# Tuning a minibinder against a bacterial SET domain methyltransferase

The target is a SET domain-containing protein-lysine N-methyltransferase from the bacterial candidate phyla.

Target sequence: MSEIFEIKESGSLGRGLFATRLIKKDELILEFTGPIISFEEALQKPLDKLSCPLQIGSREYIDIQEPGVLANHSCSPNAGVKKDHYLMAIEDILPGQEIFYDYSTTMDEDNWTLECKCGSPNCRHIIGDFRHLPLDIQKKYLDLNIVQSFIAKKLLANIAQHRI

Starting minibinder, 83 residues: GEREREAVSKLEELLDRAERMSDEEKSAAIQEIIKEFSESERIQNVIMMVKMGALGPHPEYRQSPKYLKEQVRKVREQIEAEE

Folding the sequences together gives this model.
């Protein structure tokens, strides 16, 4: 447990990460770490050997371990993933507040969706791929530099292809 | 194609029985589907969704068989729309 957050119960979300002090906007919270695995490796792994794959490329993942794996999703996040594996505050996070990021900023899984129970007023009810987010939300996240680089590159390539 | 439709049917059959299956039984059934139907990227994706949704190591993010069946049906619709 780092001195800037602690692990606590987060109700129906299981465990979560909670600020122990003020975490300033743009401050590093943690680095996501774990083995680099392919989609096929993740598909074949026994469930007791698999944690939570964080997507870093087309069919490429970090199988993230504690404590990073305990960071929960919110549709109204106070943190985001910069440079593919650094969880950074995107606003001031007060002591006792849970640290959340929007999982969709790291997803390009095609048909994989999760029911969202984050409870925020703007909850989308579904956690799914970045490309399915409302366009204004996509722009906000891209401007904050909290979208996985491979996803951002795919969007840029699509724009360039269609402008010709 | 026909192999993708077979894979989807196997997943639907599993999900129809899932509430009456142990985690070990579900895991074994999913492993058999992986062995038989892992050629298509789309099918690999839906199998992974079912694997993690039904049996993922973080129980708070598991999904109901009803939810998973609905997502599998969406994949079936995509396959059928291409034909």
């Amino acid at each position: 447990m780092s001195e800037i957050f602690e692990i606590k119960e987060s109700g129906s979300l299981g465990r979560g990460l909670f600020a122990t002090r003020l975490i300033k906007k743009d401050e590093l919270i943690l680095e996501f770490t774990g083995p680099i695995i392919s989609f096929e490796e993740a598909l074949q792994k026994p469930l007791d050997k698999l944690s939570c794959p964080l997507q870093i490329g087309s069919r490429e993942y970090i199988d993230i371990q504690e404590p990073g794996v305990l960071a929960n999703h919110s549709c109204s996040p106070n943190a985001g993933v910069k440079k593919d594996h650094y969880l950074m505050a995107i606003e001031d996070i007060l002591p006792g507040q849970e640290i959340f990021y929007d999982y969709s900023t790291t997803m390009d899984e095609d048909n994989w969706t999760l029911e969202c129970k984050c409870g925020s007023p703007n909850c989308r009810h579904i956690i799914g791929d970045f490309r399915h987010l409302p366009l204004d939300i996509q722009k906000k996240y891209l401007d904050l530099n909290i979208v996985q680089s491979f996803i951002a590159k795919k969007l840029l390539a699509n724009i360039a292809q269609h402008r010709i | 194609g026909e192999r993708e439709r077979e894979a989807v049917s196997k997943l639907e059959e599993l999900l129809d029985r899932a509430e009456r299956m142990s985690d070990e039984e579900k895991s074994a059934a999913i492993q058999e589907i992986i062995k038989e139907f892992s050629e298509s990227e789309r099918i690999q994706n839906v199998i992974m969704m079912v694997k993690m949704g039904a049996l993922g190591p973080h129980p708070e993010y598991r999904q109901s068989p009803k939810y998973l069946k609905e997502q599998v049906r969406k994949v079936r619709e995509q396959i059928e729309a291409e034909e």

The binder's third helix lies across the target's Phe39, Leu43 and Trp112, with Arg59 and Leu47 on the flanks. The following binder loop reaches the target's Leu13, Val69 and Tyr103, and the fourth helix runs along a target loop from Asn111 to Glu115. All structures and binding effects here are computed, not measured. Changed residues always belong to the binder, and the residues they touch to the target.

## Trial 1

We change Glu41 to Phe and Tyr67 to Leu. Glu41 forms a salt bridge with Arg59, while Tyr67 hydrogen-bonds to Thr113 and rests against Leu114, Glu115 and Ile126. Built into the starting design, the pair is predicted to loosen binding.

Phe41 still touches Arg59, without the charge pairing, and Leu67 reaches only Glu115. Losing the tyrosine's reach may be the cost, though the two changes are not separated.

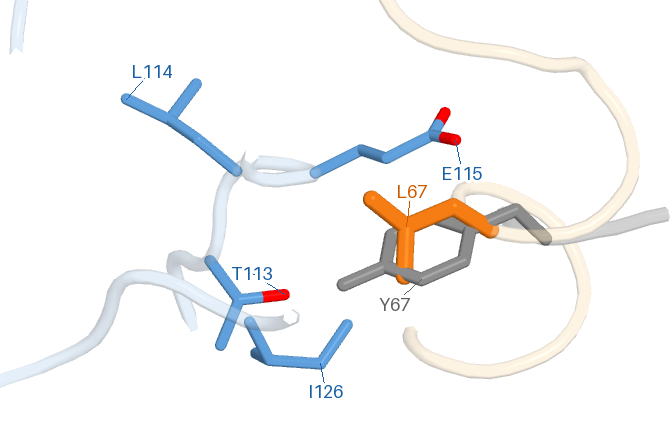
Tyr67 to Leu beside the target's Thr113, Leu114, Glu115 and Ile126, with the old side chain gray, the new one orange and target residues blue. Only one of the repeated predictions is pictured each time, with dashes for its possible hydrogen bonds; the description keeps to bonds found in a majority of the models.

## Trial 2

Again from the start, we change Glu41 to Phe, Met48 to Leu and Glu60 to Gln. Glu41 pairs with Arg59, Met48 nestles among Phe39, Ala42, Leu43 and Trp112, and Glu60 touches Leu13 and Gly14. The combination is a predicted gain and becomes the current lead.

Leu48 keeps methionine's partners, and Gln60 hydrogen-bonds to Val69's backbone. Either could help. With Phe41 present again, the salt bridge looks dispensable.

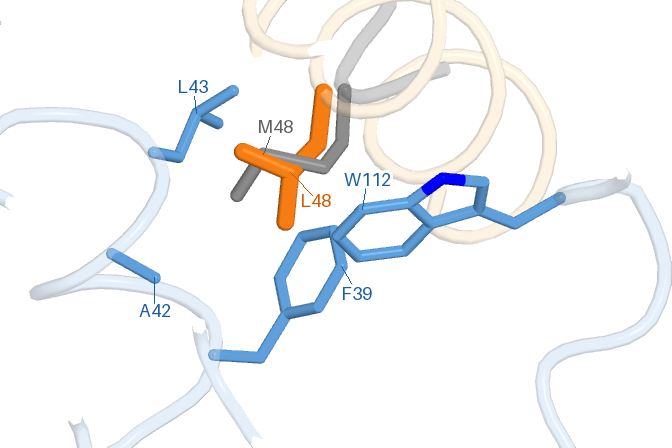
Met48 to Leu among the target's Phe39, Ala42, Leu43 and Trp112.

## Trial 3

Here we examine Met49 to Arg and Lys74 to His. Met49 leans on Trp112, and Lys74 grazes Ile126. Modelled binding is diminished, so the current lead stands.

Arg49 keeps Trp112 and adds a salt bridge to Glu109, while His74 only brushes Asn111. The binder's Leu48 and Met52 both leave Trp112, which may outweigh the new charge pair.

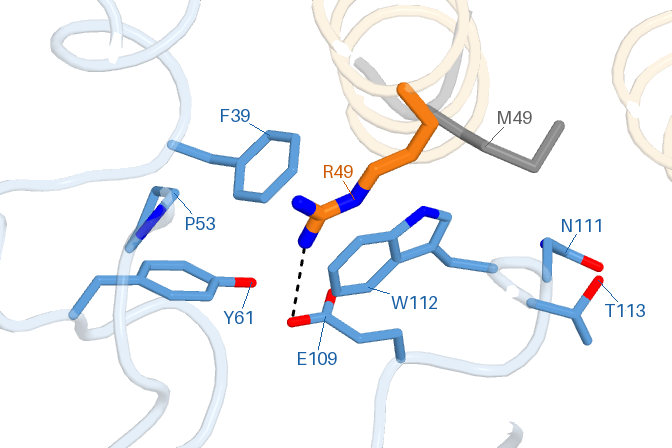
Met49 to Arg near the target's Glu109, Asn111 and Trp112.

## Trial 4

Next come Met49 to Ile and Lys51 to His. Met49 contacts Trp112; Lys51 touches Leu47 and hydrogen-bonds to the backbone of Ala42, Leu43 and Lys45. The variant shows far poorer predicted binding and is dropped.

Ile49 retains Trp112, but His51 merely touches Leu50. Lysine's long, charged side chain suits the carbonyls at the end of a target helix, and histidine probably cannot replace it, although Ile49 may share the blame.

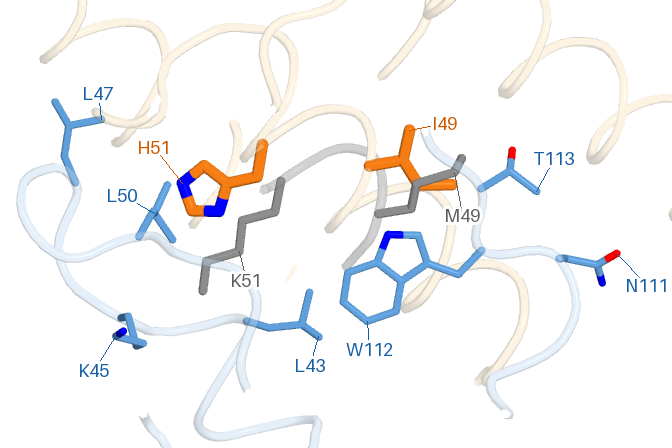
Lys51 to His and Met49 to Ile near the target's Leu43, Lys45, Leu50 and Trp112.

## Trial 5

We change Asn45 to Trp, Met49 to Leu and Met52 to Val. Asn45 touches Phe39 and hydrogen-bonds to Arg59 and Glu109's backbone. Both methionines contact Trp112, and Met52 also reaches Leu50. Computed affinity falls sharply, and none is kept.

All three new residues touch Trp112, but position 45 loses its hydrogen bonds and Val52 misses Leu50. The binder's Gln44 also releases Arg59. The bulky indole may be disturbing this polar edge.

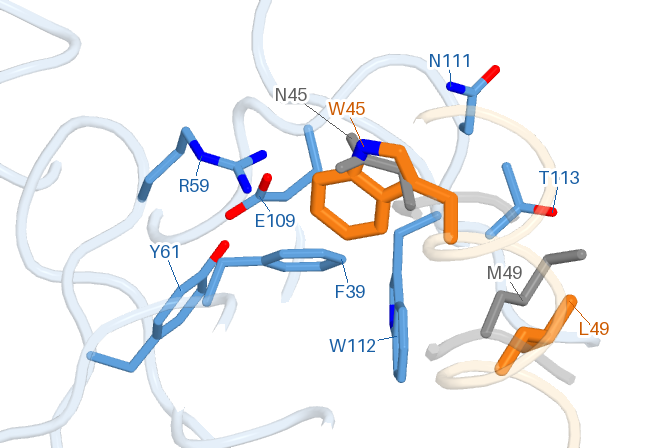
Asn45 to Trp and Met49 to Leu near the target's Phe39, Arg59, Glu109 and Trp112.

## Trial 6

Now we try Met52 to Thr and Gln60 to Phe. Met52 spans Leu50 and Trp112, and Gln60 bonds to Val69's backbone. In the current lead, these changes are predicted to loosen binding, and are set aside.

Phe60 makes a backbone hydrogen bond with Leu13 and settles against His73, Tyr103 and Ile127. Thr52, like valine, reaches only Trp112. A short, branched residue may suit that position poorly, but neither substitution is tested alone.

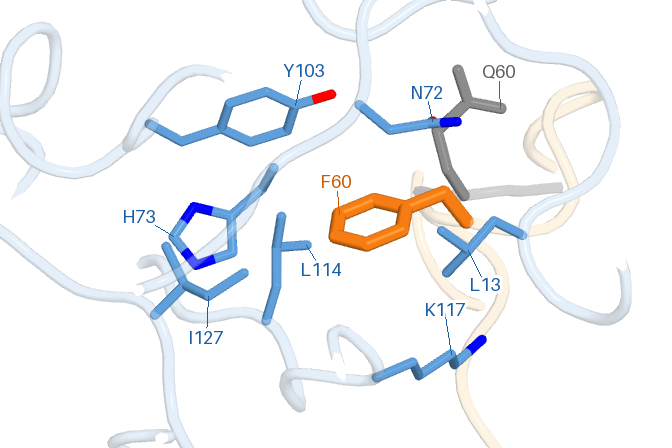
Gln60 to Phe among the target's Leu13, His73, Tyr103 and Ile127.

## Trial 7

The changes are Asn45 to Thr, Leu55 to Trp and Tyr61 to Phe. Asn45 bonds to Arg59 and Glu109, Leu55 touches Leu47, and Tyr61 lies against Cys52 and Leu114 while hydrogen-bonding to Val69 and Tyr103. The set is about neutral in the prediction, leaving the current lead in place.

Thr45 shifts to Asn111 and Trp112, Trp55 stays on Leu47, and Phe61 keeps most of the ring contacts. The lost hydrogen bonds seem expendable or offset by new packing.

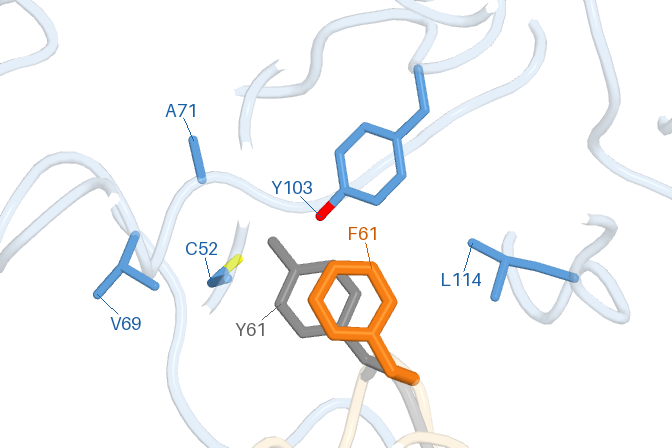
Tyr61 to Phe beside the target's Cys52, Val69, Tyr103 and Leu114.

## Trial 8

Consider Gln63 to Ile and Tyr67 to Gly. Gln63 touches Leu114 and bonds to Glu115's backbone; Tyr67 covers Thr113 through Glu115, hydrogen-bonding to Thr113 and Leu114. Predicted binding is diminished, and we keep neither.

Ile63 rests on Thr113 and Leu114 without a hydrogen bond, and Gly67 makes no lasting contact. The target loop loses polar partners, and glycine may also weaken the binder's helix.

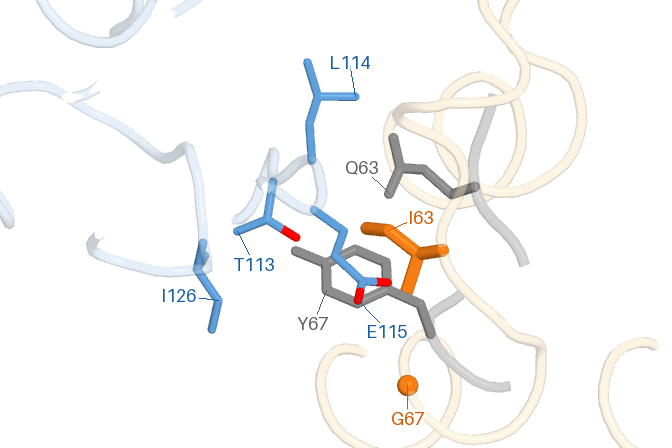
Tyr67 to Gly and Gln63 to Ile along the target's Thr113, Leu114 and Glu115.

## Trial 9

We change Pro57 to Ser and Val75 to Gln. Pro57 sits against Ser51, and Val75 against Asn111. This variant shows poorer modelled binding and is not carried forward.

Ser57 hydrogen-bonds to Leu50's backbone, while Gln75 only skims Asp110 and Trp112. The binder's Leu48 and Lys51 shed contacts too, so the new bonds may not repay the lost packing.

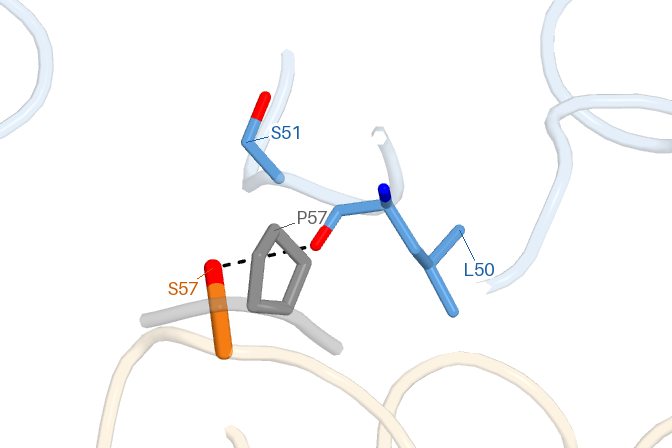
Pro57 to Ser beside the target's Leu50 and Ser51.

## Trial 10

Next are Gln31 to Val and Phe41 to Leu. Gln31 grazes Leu43, and Phe41 lies against Arg59. Predicted affinity drops steeply, so the current lead remains.

Val31 has no stable partner and Leu41 hardly reaches Arg59. Farther away, the binder's Tyr61 loses its hydrogen bonds, but it did so in trial 7 without penalty. The contacts do not explain so large a fall.

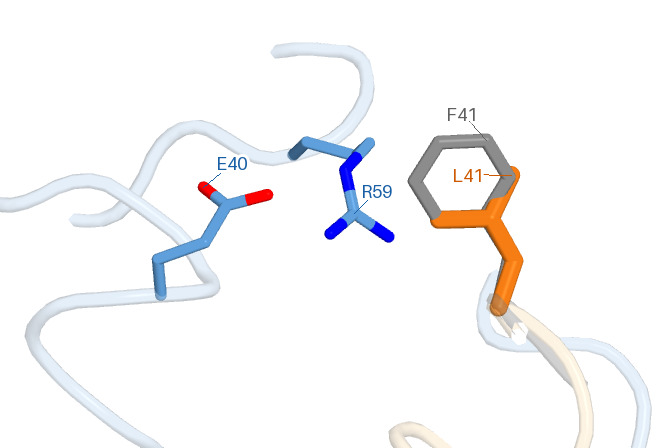
Phe41 to Leu near the target's Glu40 and Arg59.

## Trial 11

We change Pro57 to Gln, Gln63 to Asn and Tyr67 to Gln. Pro57 touches Ser51, while the other two hold the Thr113 to Glu115 stretch. Together the changes roughly preserve predicted binding, and the current lead is unchanged.

Gln67 touches only Glu115. However, Asn63 bonds to the backbone of Thr113 and Glu115, and Gln57 to that of Leu47 and Leu50, perhaps compensating for the missing tyrosine.

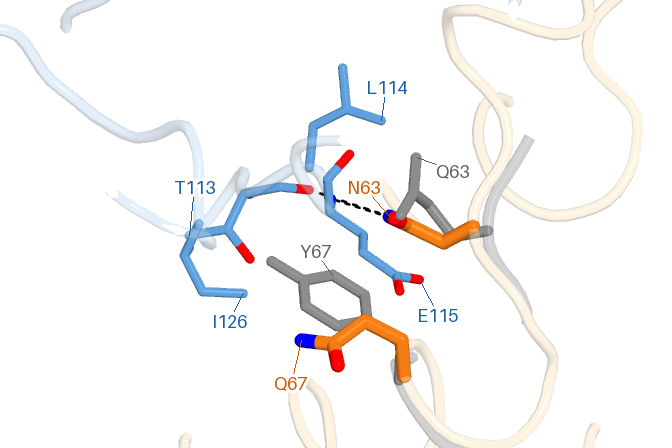
Tyr67 to Gln and Gln63 to Asn along the target's Thr113, Leu114 and Glu115.

## Trial 12

The changes are Gly56 to Ser and Gln63 to Ser. Gly56 has no consistent target contact; Gln63 touches Leu114 and bonds to Glu115's backbone. The pair is a computed gain and enters the current lead.

Ser56 also stays clear of the target, while Ser63 gives up Leu114 but keeps the bond. The binder's Pro59 now meets Leu13 and Gly14, and its Met49 reaches Thr113. The serines may help the loop settle differently.

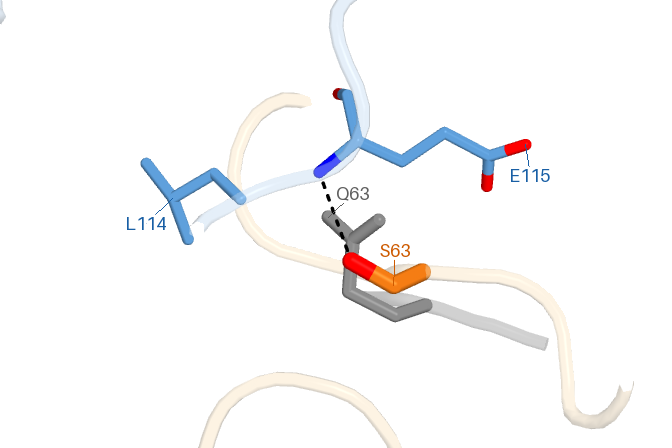
Gln63 to Ser beside the target's Leu114 and Glu115.

## Trial 13

Here we examine Phe41 to Ile and Leu48 to Gln. Phe41 contacts Arg59, and Leu48 sits among Phe39, Ala42, Leu43 and Trp112. Predicted binding is enhanced, and both join the current lead.

Ile41 scarcely touches Arg59, and Gln48 keeps every partner except Ala42. The binder's Glu24 and Ser27 gain contact with Leu47. A subtle reseating may be responsible, since the changed residues' own contacts do not explain the gain.

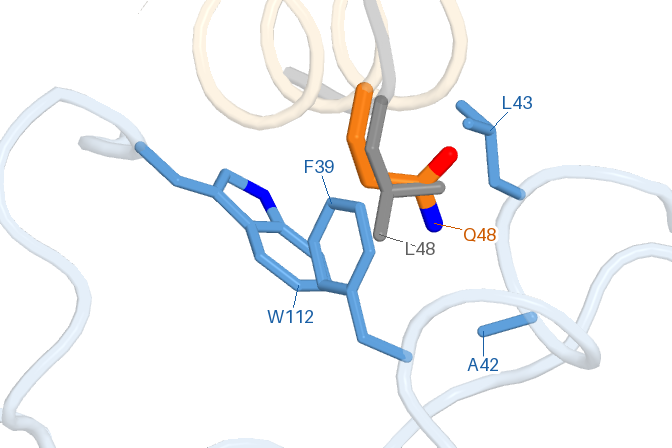
Leu48 to Gln among the target's Phe39, Ala42, Leu43 and Trp112.

## Trial 14

We try Ile41 to Phe and Asn45 to Val. Ile41 grazes Arg59; Asn45 touches Phe39 and Asn111 and bonds to Arg59 and Glu109. The variant shows essentially unchanged predicted binding and is not adopted.

Phe41 lies against Phe39 and Arg59, and Val45 against Phe39, Asn111 and Trp112. As with threonine at position 45, compact packing may substitute for hydrogen bonds.

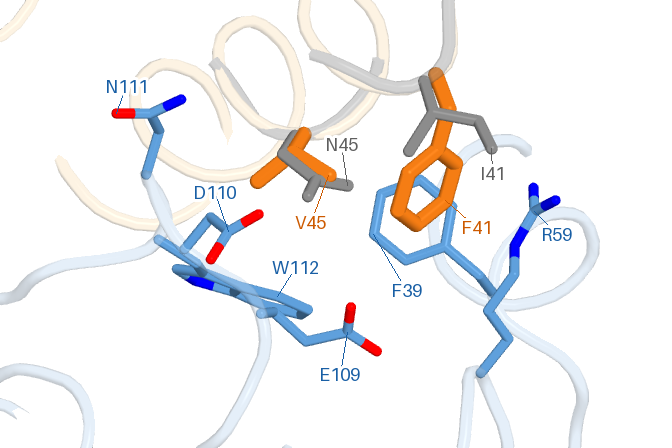
Asn45 to Val and Ile41 to Phe near the target's Phe39, Arg59, Asn111 and Trp112.

## Trial 15

We change Gln60 to Glu and Tyr67 to Phe. Gln60 now touches Asn72 and Tyr103 and bonds to the backbone of Leu13 and His73. Tyr67 bonds to Thr113 and Leu114 and touches Glu115 and Ile126. Modelled affinity decreases, so the current lead stands.

Glu60 keeps its contacts and adds a backbone bond to Lys117. Phe67 packs well but loses both hydrogen bonds. The missing hydroxyl or the cost of burying a charge could be responsible.

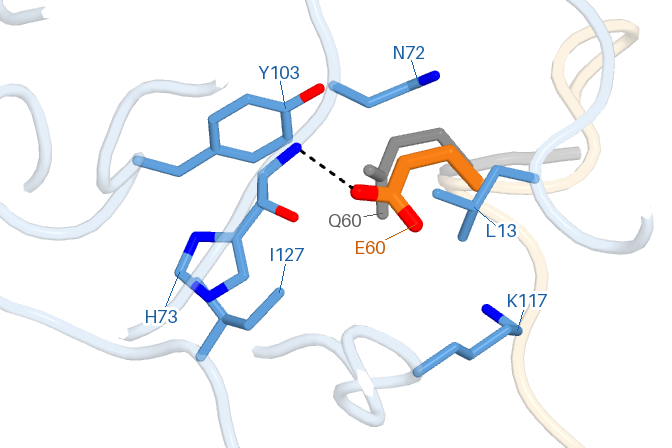
Gln60 to Glu among the target's Leu13, Asn72, His73, Tyr103 and Lys117.

## Trial 16

The changes are Gln48 to Trp and Ser64 to Tyr. Gln48 touches Phe39, Leu43 and Trp112, and Ser64 hydrogen-bonds to Glu115 through backbone and side chain. The pair is predicted to loosen binding greatly and is discarded.

Trp48 adds Ala42 and Leu50, but the binder's Gln44 and Asn45 lose packing, suggesting crowding. Tyr64 only grazes Glu115. Either bulky ring could be at fault.

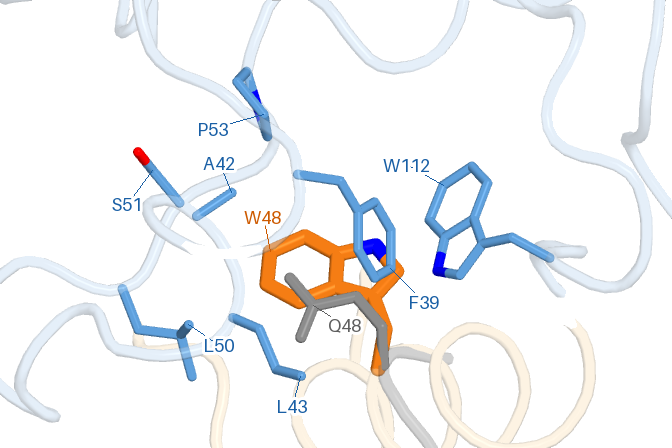
Gln48 to Trp among the target's Phe39, Ala42, Leu43, Leu50 and Trp112.

## What this target wants

The best design comes from trial 13 and carries Ile41, Gln48, Ser56, Gln60 and Ser63. It is predicted to bind far better than the start, with a confidently modelled interface.

Final sequence: GEREREAVSKLEELLDRAERMSDEEKSAAIQEIIKEFSESIRIQNVIQMVKMGALSPHPQYRSSPKYLKEQVRKVREQIEAEE

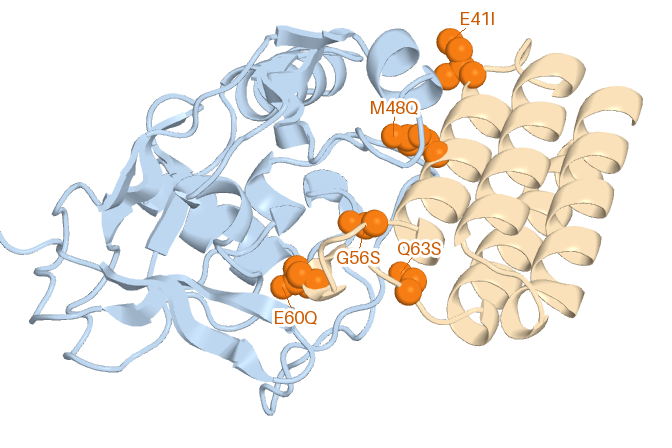
The final complex, target pale blue and binder pale orange, with side chains that differ from the start as orange spheres.

Because changes came in groups, the lessons for single positions are inferences. Against the target's Phe39, Leu43 and Trp112, the predictions favor a medium-sized residue at binder position 48, glutamine or leucine, with methionines at 49 and 52. They favor Lys51 for the target backbone around Leu43 and Lys45. Position 45 accepts compact side chains, and position 41 needs no salt bridge.

In the binder's loop and fourth helix, the predictions favor neutral Gln60, an aromatic ring at 61, and small hydrogen-bonding residues at 63 and 64 facing the target's Glu115. Tyr67 both packs and bonds along that target loop; its replacement is tolerated only alongside new backbone bonds elsewhere.

The predictions disfavor designs with large rings at binder positions 45, 48 or 64, short branched residues at 52, or histidine at 51. Extra contacts at one position often come with losses at its neighbours, so each change is best judged across the whole interface.